A leucine on one of the target's helices lay where all three binding loops of the starting nanobody converged, with more leucines and tyrosines nearby and charged residues around the rim. The target was the UPF0122 protein BM613_09180 from Sulfoacidibacillus. All structures here were modeled, so every effect on binding is a prediction, not a measurement.

Target sequence: MNAPWNTLETHLLFDYYGALLTERQQKVLAMRLFDDLSLTEVAQELEITRQAVHDLFHRTVEQLKDYEQKLGLIAADRRRKKILDELIERLRKEFSVTEEILEALRDVMQG

Starting nanobody: QVQLQESGGGLVQAGGSLRLSCAASGNILRFYAMGWYRQAPGKEREFVAAISYGGNTAYADSVKGRFTISRDNAKNTVYLQMNSLKPEDTAVYYCASLGRGYWGQGTQVTVSS

The two are predicted to dock like this:
């Protein structure tokens, strides 16, 4: 479906860490990920070479991965969601808590 | 609603140090990953440092080794210790949540040569 550069992992990294990037880096990623533009199309839009776009995109994705390695926000949110889901199932099973109350709890925790 | 307030900015000579503070309203800062950003006149806002919920940190290359971000969850405060300041560090410094959209008003740091 998506081109090789346009993966769920890269979208998640951009969602969590895009604000840490320069405006130019954000632009290149947005064009590649949201507009699905080729290297040539991005190069034309930014008036730089195709190789410069390739290098900038690659370095930017590696920088995003490095932020996740250092800060771990994606991993932490996944762990927190897993724990919340398990707690909700125990509340439903052991205490017959209504779906209305469970939904309210989920809303508060996602905040 | 979270409100963030920076303090500690000022005028300092090159080579000097400053410590910025970012206080949050309410006792909720421990639940957010936080960061410092800066914007010099005529330049884009740029990332400086970030600290995760659990205290892991990341820094922009331009400040690595000179700046230290930390948090004190009991005081609901995030700090930026800035050592070996250079004129290039002159900017308005902003405290912000990562991914939550909360921003402070900014504090001016001016480093004279």
């Amino acid at each position: 479906m998506n081109a090789p550069w346009n993966t769920l992992e890269t979208h998640l990294l951009f969602d969590y860490y895009g604000a840490l990037l320069t405006e130019r880096q954000q632009k290149v990623l947005a064009m590649r990920l949201f507009d699905d533009l080729s290297l040539t199309e991005v190069a034309q839009e930014l008036e730089i070479t195709r190789q410069a776009v390739h290098d900038l995109f690659h370095r930017t994705v590696e920088q995003l991965k490095d932020y996740e390695q250092k800060l771990g926000l994606i991993a932490a949110d996944r762990r927190r969601k897993k724990i919340l889901d398990e707690l909700i199932e125990r509340l439903r099973k052991e205490f017959s808590v209504t779906e209305e109350i469970l939904e309210a709890l989920r809303d508060v925790m996602q905040g | 609603q979270v409100q963030l307030q920076e303090s500690g900015g000022g005028l300092v000579q090159a080579g000097g140090s400053l410590r910025l503070s970012c206080a949050a309203s309410g006792n909720i800062l421990r639940f957010y990953a936080m960061g410092w950003y800066r914007q010099a006149p005529g330049k884009e806002r740029e990332f400086v440092a970030a600290i995760s919920y659990g205290g892991n940190t990341a820094y922009a290359d331009s400040v690595k080794g000179r700046f230290t971000i930390s948090r004190d969850n009991a005081k609901n405060t995030v700090y930026l210790q800035m050592n070996s300041l250079k004129p290039e560090d002159t900017a308005v410094y902003y405290c912000a949540s990562l991914g939550r959209g909360y921003w402070g008003q900014g504090t001016q740091v001016t480093v004279s040569s």

Numbering runs sequentially along each chain, without an antibody scheme. That central leucine, the target's Leu73, was touched by the binder's Ala33 in CDR1, Tyr53 in CDR2 and Leu98 in CDR3. The binder's framework joined in, with Phe47 against the target's Leu20 and Tyr67. All mutations below were in the binder, and each design was compared with the incumbent, the best design up to that point.

Here's what Y53R and A58L did to the starting binder: they lowered its predicted affinity. In CDR2, Tyr53 had rested on the target's Leu73 and Ala76, and Ala58 on Tyr67 and Leu71. The variant had no reliable modeled pose. A charge on a nonpolar patch or extra bulk in a snug spot could each have been responsible.

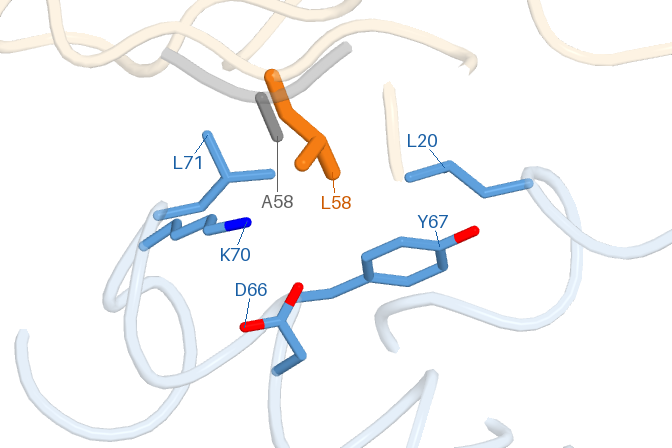
A58L near the target's Tyr67, Lys70 and Leu71, with the old side chain gray, the new one orange and target residues blue. Throughout, dashed lines are the polar contacts of just the one model drawn; the text follows the consensus of the predictions, so the two can differ.

S52Q with R100P likely disfavored complex formation. Ser52 in CDR2 had sat against the target's Leu71, while Arg100 in CDR3 lay near the similarly charged Arg80. The model could not place this variant with confidence. Glutamine may have been too long for the space, or proline may have bent the loop unhelpfully.

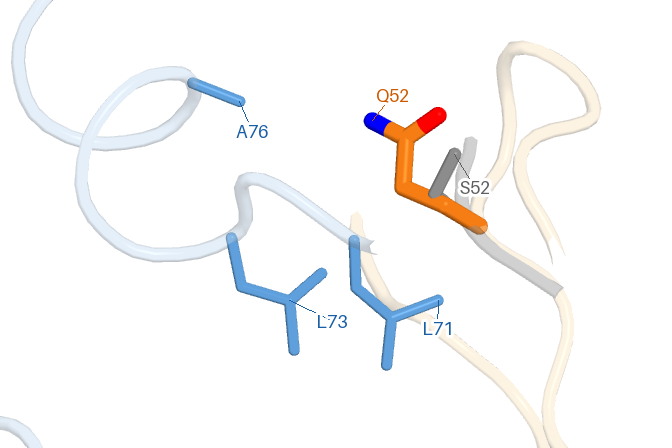
S52Q beside the target's Leu71, Leu73 and Ala76.

The predicted effect of A50H and N56T, judged against the incumbent, was a reduction in binding. Both positions were in CDR2, where Ala50 had nestled against the target's Leu71 and Asn56 had only grazed Lys70 and Leu71. No dependable pose emerged. I suspect the polar histidine ring crowded a space suited to a methyl group, though it was never tested alone.

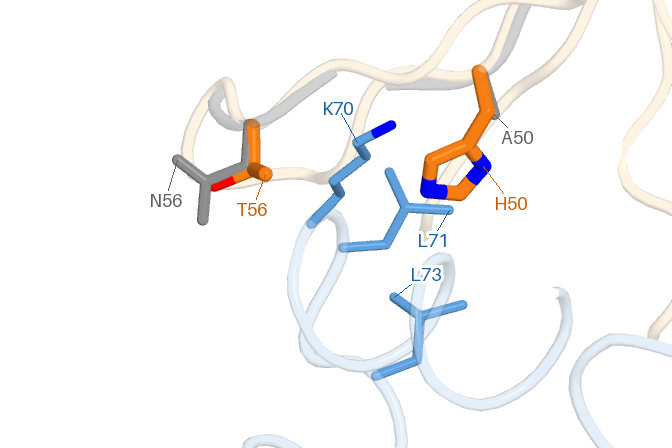
A50H and N56T with the target's Lys70, Leu71 and Leu73.

A33G with L98I likely made the nanobody a far tighter binder. Glycine at 33 only brushed the target's Leu73, while Ile98 kept hold of Leu73 and traded Leu20 for Tyr17. The binder's framework Tyr37 picked up Leu20. Removing a methyl and moving a branch closer to the backbone may have let the hydrophobic surfaces settle together. Both mutations were carried forward in the new incumbent.

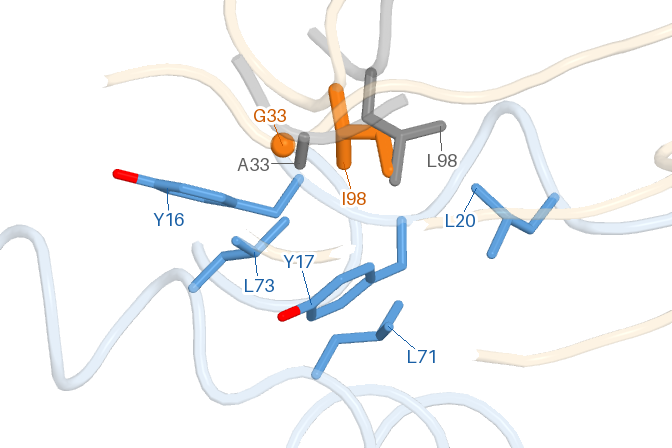
L98I and A33G among the target's Tyr17, Leu20, Leu71 and Leu73.

S52F and R100H sharply lowered predicted affinity. In the incumbent, Arg100 formed a salt bridge with the target's Asp77 and a hydrogen bond to the Gln110 backbone, which the shorter histidine might not reach. Phenylalanine also put a large ring where Ser52 met Leu71. With no trustworthy pose, either explanation remained open.

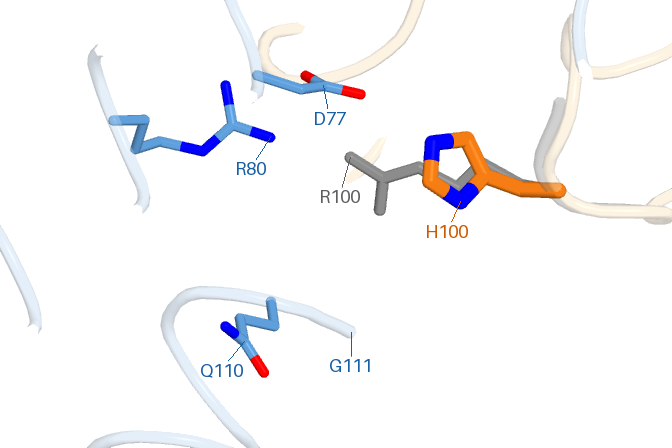
R100H near the target's Asp77, Arg80 and Gln110.

G33W, Y53T and I98V together likely disfavored complex formation strongly, and left no convincing pose. All three positions bordered the target's Leu73. Tryptophan put the largest side chain where there had been none, threonine removed the ring that had covered Leu73 and Ala76 and hydrogen-bonded to Asp77, and valine shortened the residue facing Tyr17. Crowding at 33 was a plausible cause.

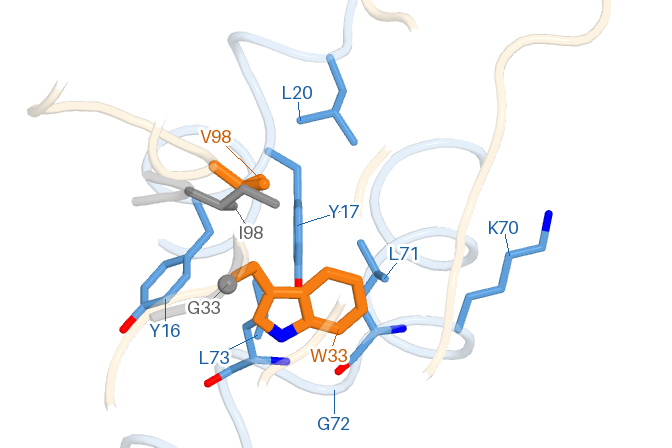
G33W and I98V around the target's Tyr17, Leu71 and Leu73.

For Y32R with I98L, the predicted effect on binding was a reduction. Position 32 in CDR1 just skimmed the target's C-terminus with either residue. Leu98 returned to the target's Leu20 and gave up Tyr17, while the binder's Tyr53 lost Ala76 and its Arg100 lost the bridge to Asp77. This suggested that the shape of residue 98 affected how the neighboring loops sat.

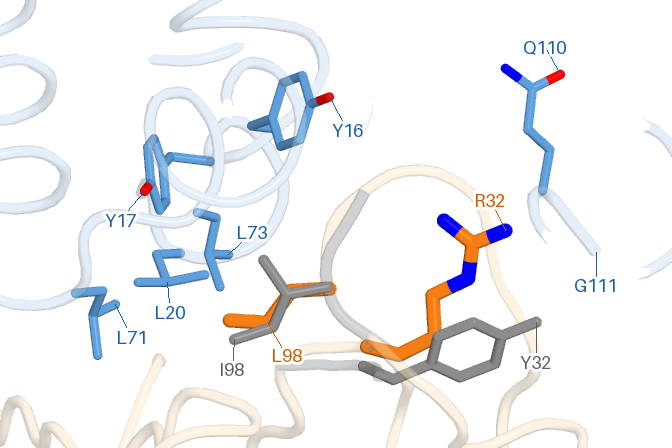
I98L and Y32R with the target's Tyr17, Leu20, Leu73, Gln110 and Gly111.

I28T with G99K likely produced a tighter binder than the incumbent. Gly99 in CDR3 had hardly reached the target's Asp15 and Tyr16. Lysine formed a salt bridge with the first and lay against the second, a good use of a long hydrocarbon stem with a charged tip. Position 28 made no lasting contact either way, so I infer that Lys99 mattered more. Both were kept.

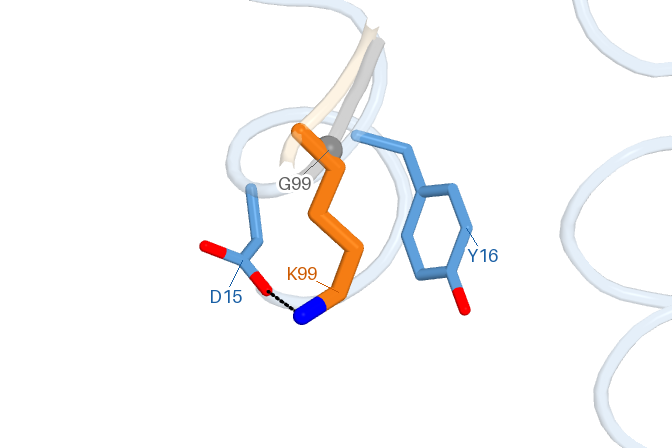
G99K facing the target's Asp15 and Tyr16.

Here's what F31L, I98L and R100G did: they lowered predicted affinity. Phe31 in CDR1 had lain against the target's Arg80, a favorable setting for an aromatic ring, and leucine made no steady contact. Leu98 held Leu73 but not Tyr17, and Gly100 made no stable contact. The binder's Tyr32 moved onto Arg80, but its Tyr37, Glu44 and Ser52 lost contacts with Leu20, the Glu23 backbone and Leu71, respectively.

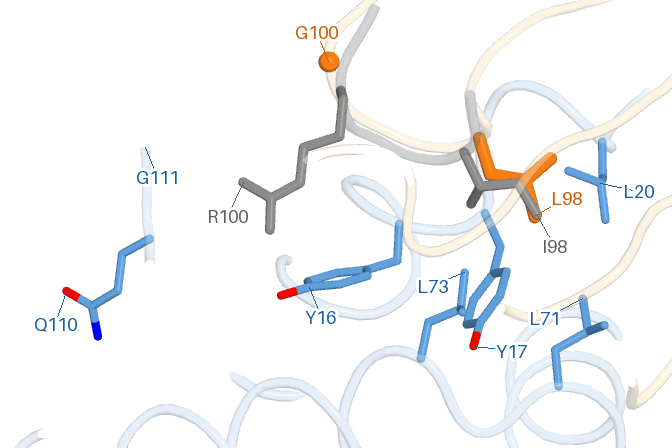
I98L and R100G with the target's Tyr17, Leu73, Gln110 and Gly111.

F31L and I98L alone likely disfavored complex formation by a wide margin. The target's Arg80 and Tyr17 were again released, and the binder's Tyr53 came away from Leu73, Ala76 and Asp77. Since Arg100 was present this time, its removal was probably not what had hurt the previous design. Leucine was hydrophobic like the residues it replaced, but apparently had the wrong shape in at least one position.

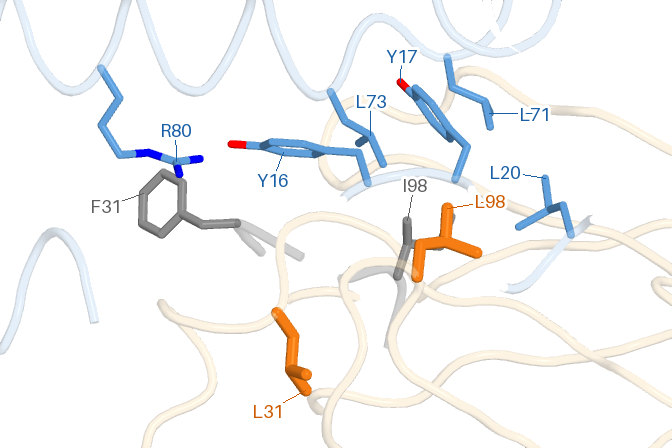
I98L and F31L with the target's Tyr17, Leu20, Leu73 and Arg80.

The computed effect of F31W and I98K was a large reduction in binding, with no credible pose. Tryptophan kept an aromatic ring available for the target's Arg80, although a bigger one. Lysine brought a charge to the spot where Ile98 had met Tyr17 and Leu73. Burying that charge seemed the likelier problem.

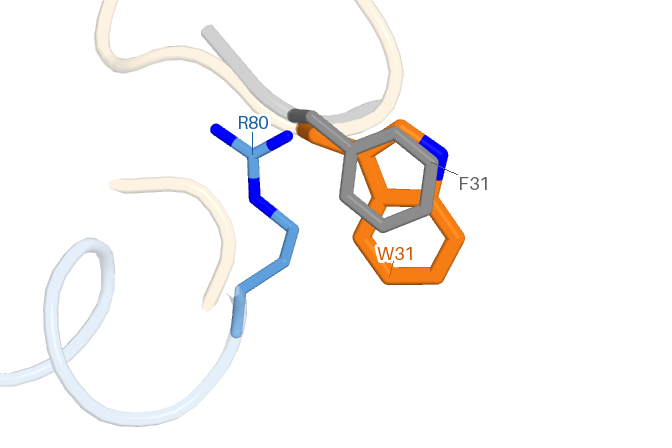
F31W beside the target's Arg80.

K99R with R100N likely made the binder neither tighter nor looser. Arg99 preserved the salt bridge to the target's Asp15 and the packing on Tyr16, and added a hydrogen bond to Tyr16. Asn100 removed a positive charge from near Arg80 but found no partner. Either long basic residue appeared to serve at 99, and the incumbent stayed.

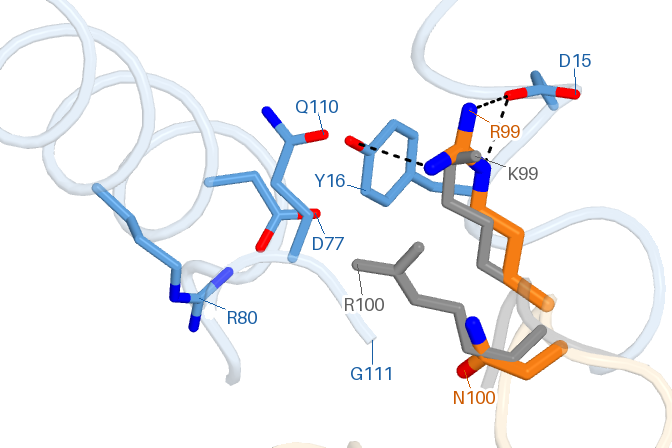
K99R and R100N with the target's Asp15, Tyr16, Asp77 and Arg80.

Y32R, S52A and G101P raised predicted affinity. Pro101 in CDR3 met the target's Ala19 where glycine had offered nothing, and may also have stiffened the loop. Ala52 stayed on Leu71 without the hydroxyl, and Arg32 only grazed Gly111. Elsewhere the binder's Phe31 gained Met109 and its Ile98 gained Leu20, although Tyr53 let go of Leu73, Ala76 and Asp77. All three mutations entered the incumbent, with their individual shares unresolved.

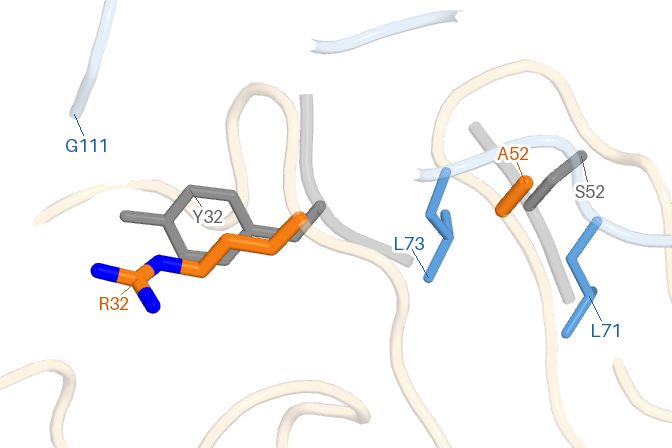
S52A and Y32R with the target's Leu71, Leu73 and Gly111.

R32K with R100N likely left complex formation unaffected. Lys32 lost only a glancing touch on the target's Gly111, and by now position 100 had no steady partner as either arginine or asparagine. Both side chains seemed peripheral, and the mutations were not kept.

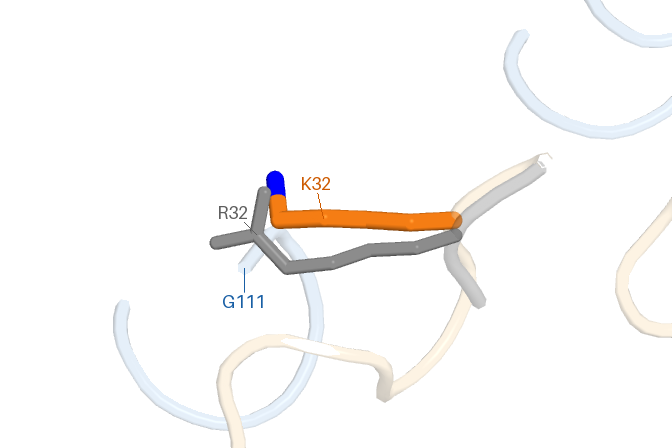
R32K near the target's Gly111.

Judged against the incumbent, the predicted effect of R30Q, R32S and N56I was a large reduction. The two CDR1 arginines had only brushed the target's tail, at Val108 and Gly111, and their replacements lost even that. Ile56 skimmed Lys70 and Leu71 as asparagine had, and the binder's Tyr53 actually regained its old contacts. The contacts did not explain so big a drop, though losing two positive charges near the C-terminus might have contributed.

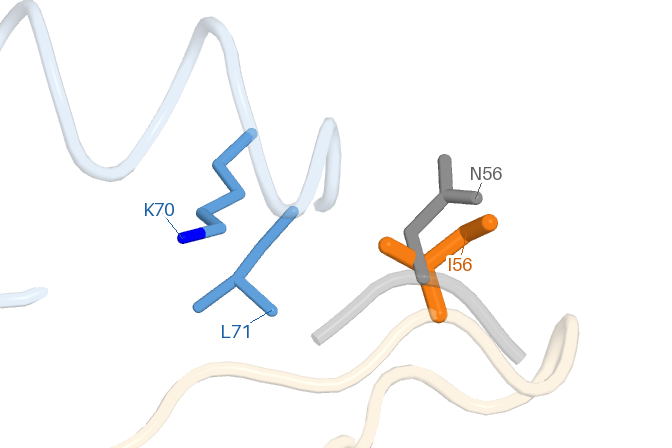
N56I next to the target's Lys70 and Leu71.

R30K with K99R likely gave a binder about as tight as the incumbent, which stayed in place. Lys30 dropped the faint contacts with the target's Val108 and Gly111 but kept the charge. Arg99 again bridged to Asp15 and both packed against and hydrogen-bonded to Tyr16. The extra bond once more brought no evident benefit.

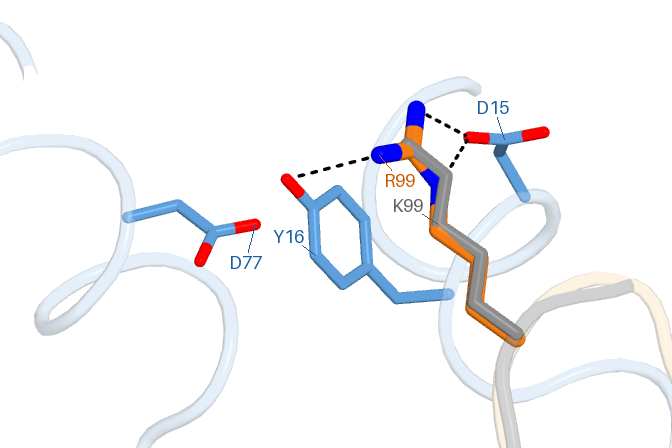
K99R with the target's Asp15, Tyr16 and Asp77.

Here's what R30K and P101G did: they greatly lowered predicted affinity. Lys30 still brushed the target's Gly111, but Gly101 lost Ala19, the binder's Phe31 lost Met109 and its Ala52 lost Leu71. Because R30K had just been tolerated, losing the proline was the probable cause. The distant losses fit the idea that its ring helped hold the whole binding arrangement in place.

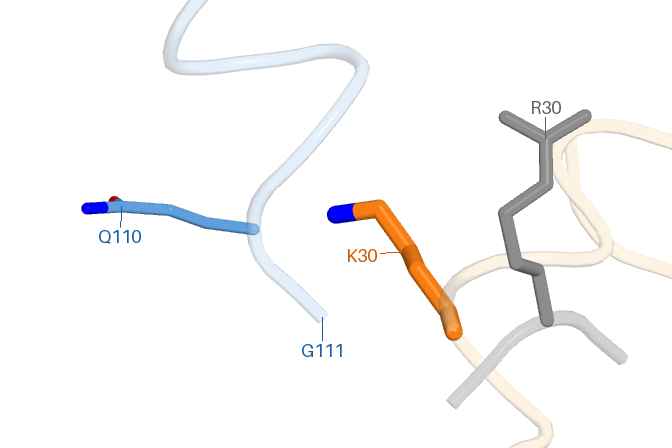
R30K near the target's Gln110 and Gly111.

N56L with I98V likely disfavored complex formation. Leu56 made firmer contact with the target's Leu71, but the binder's Ala52 lost its own contact there. Val98 still reached Tyr17, Leu20 and Leu73, though with one carbon fewer it may have filled the space less well. Touching the same residues evidently did not guarantee an equally good fit.

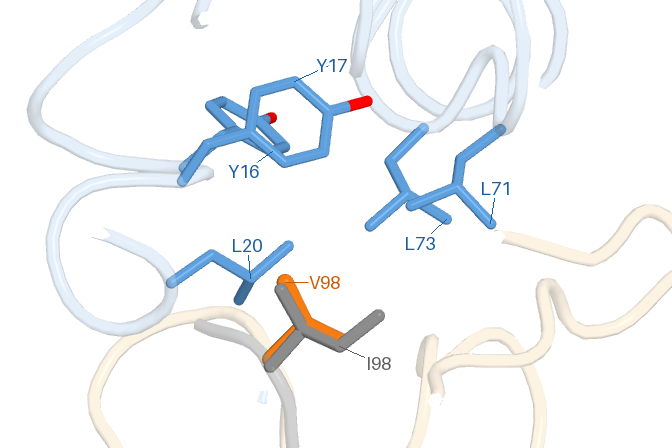
I98V among the target's Tyr17, Leu20 and Leu73.

The predicted effect of F31L, R32K and G33K on binding was a steep reduction, and no pose could be assigned confidently. R32K had been tolerated earlier, which pointed to the other two. Leu31 removed the ring that lay on the target's Arg80 and Met109, and Lys33 placed a long charged chain beside Leu73.

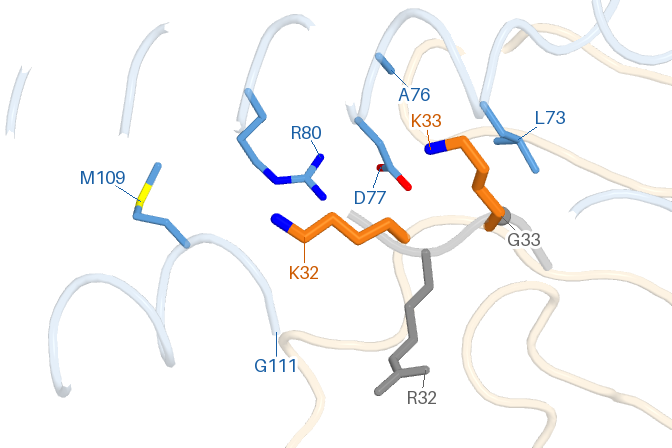
R32K and G33K with the target's Leu73, Asp77, Arg80 and Gly111.

The best design overall was therefore the one carrying I28T, Y32R, A33G, S52A, L98I, G99K and G101P. It had a confidently modeled interface and was predicted to bind far better than the starting nanobody.

Final sequence: QVQLQESGGGLVQAGGSLRLSCAASGNTLRFRGMGWYRQAPGKEREFVAAIAYGGNTAYADSVKGRFTISRDNAKNTVYLQMNSLKPEDTAVYYCASIKRPYWGQGTQVTVSS

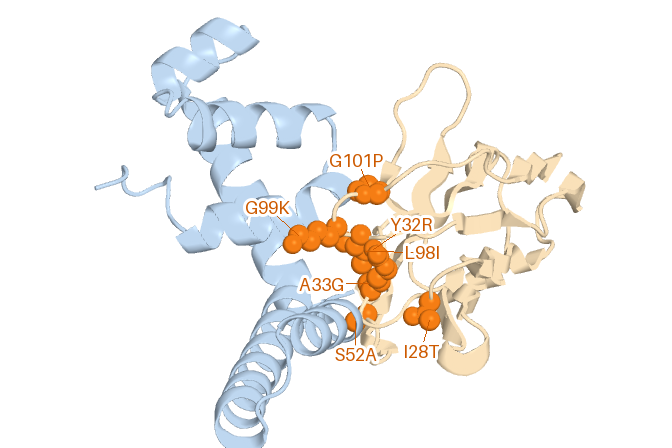
The final complex, with the target pale blue, the binder pale orange and side chains that differ from the start as orange spheres.

On this target, the predictions favored a closely fitted hydrophobic center. The binder's Ile98 spanned the target's Tyr17, Leu20 and Leu73, supported by framework Tyr37 and Phe47 on Leu20 and, for Phe47, Tyr67. Small residues suited the surface around Leu71 and Leu73, with glycine at binder position 33 and alanine at 50, 52 and 58. At the edges, the favored choices were lysine or arginine at 99 for the target's Asp15 and Tyr16, proline at 101 against Ala19, and phenylalanine at 31 against Arg80 and Met109.

The predictions went against every design that enlarged 33, 50, 52 or 58, replaced Ile98 or Phe31, or removed Pro101, although those mutations always came with others. Position 100 tolerated asparagine, and 30 and 32 each tolerated lysine, but the design that removed both of those CDR1 charges fared poorly. Overall, the models favored keeping the center compact and nonpolar, and placing a positive charge at the rim where Asp15 could meet it.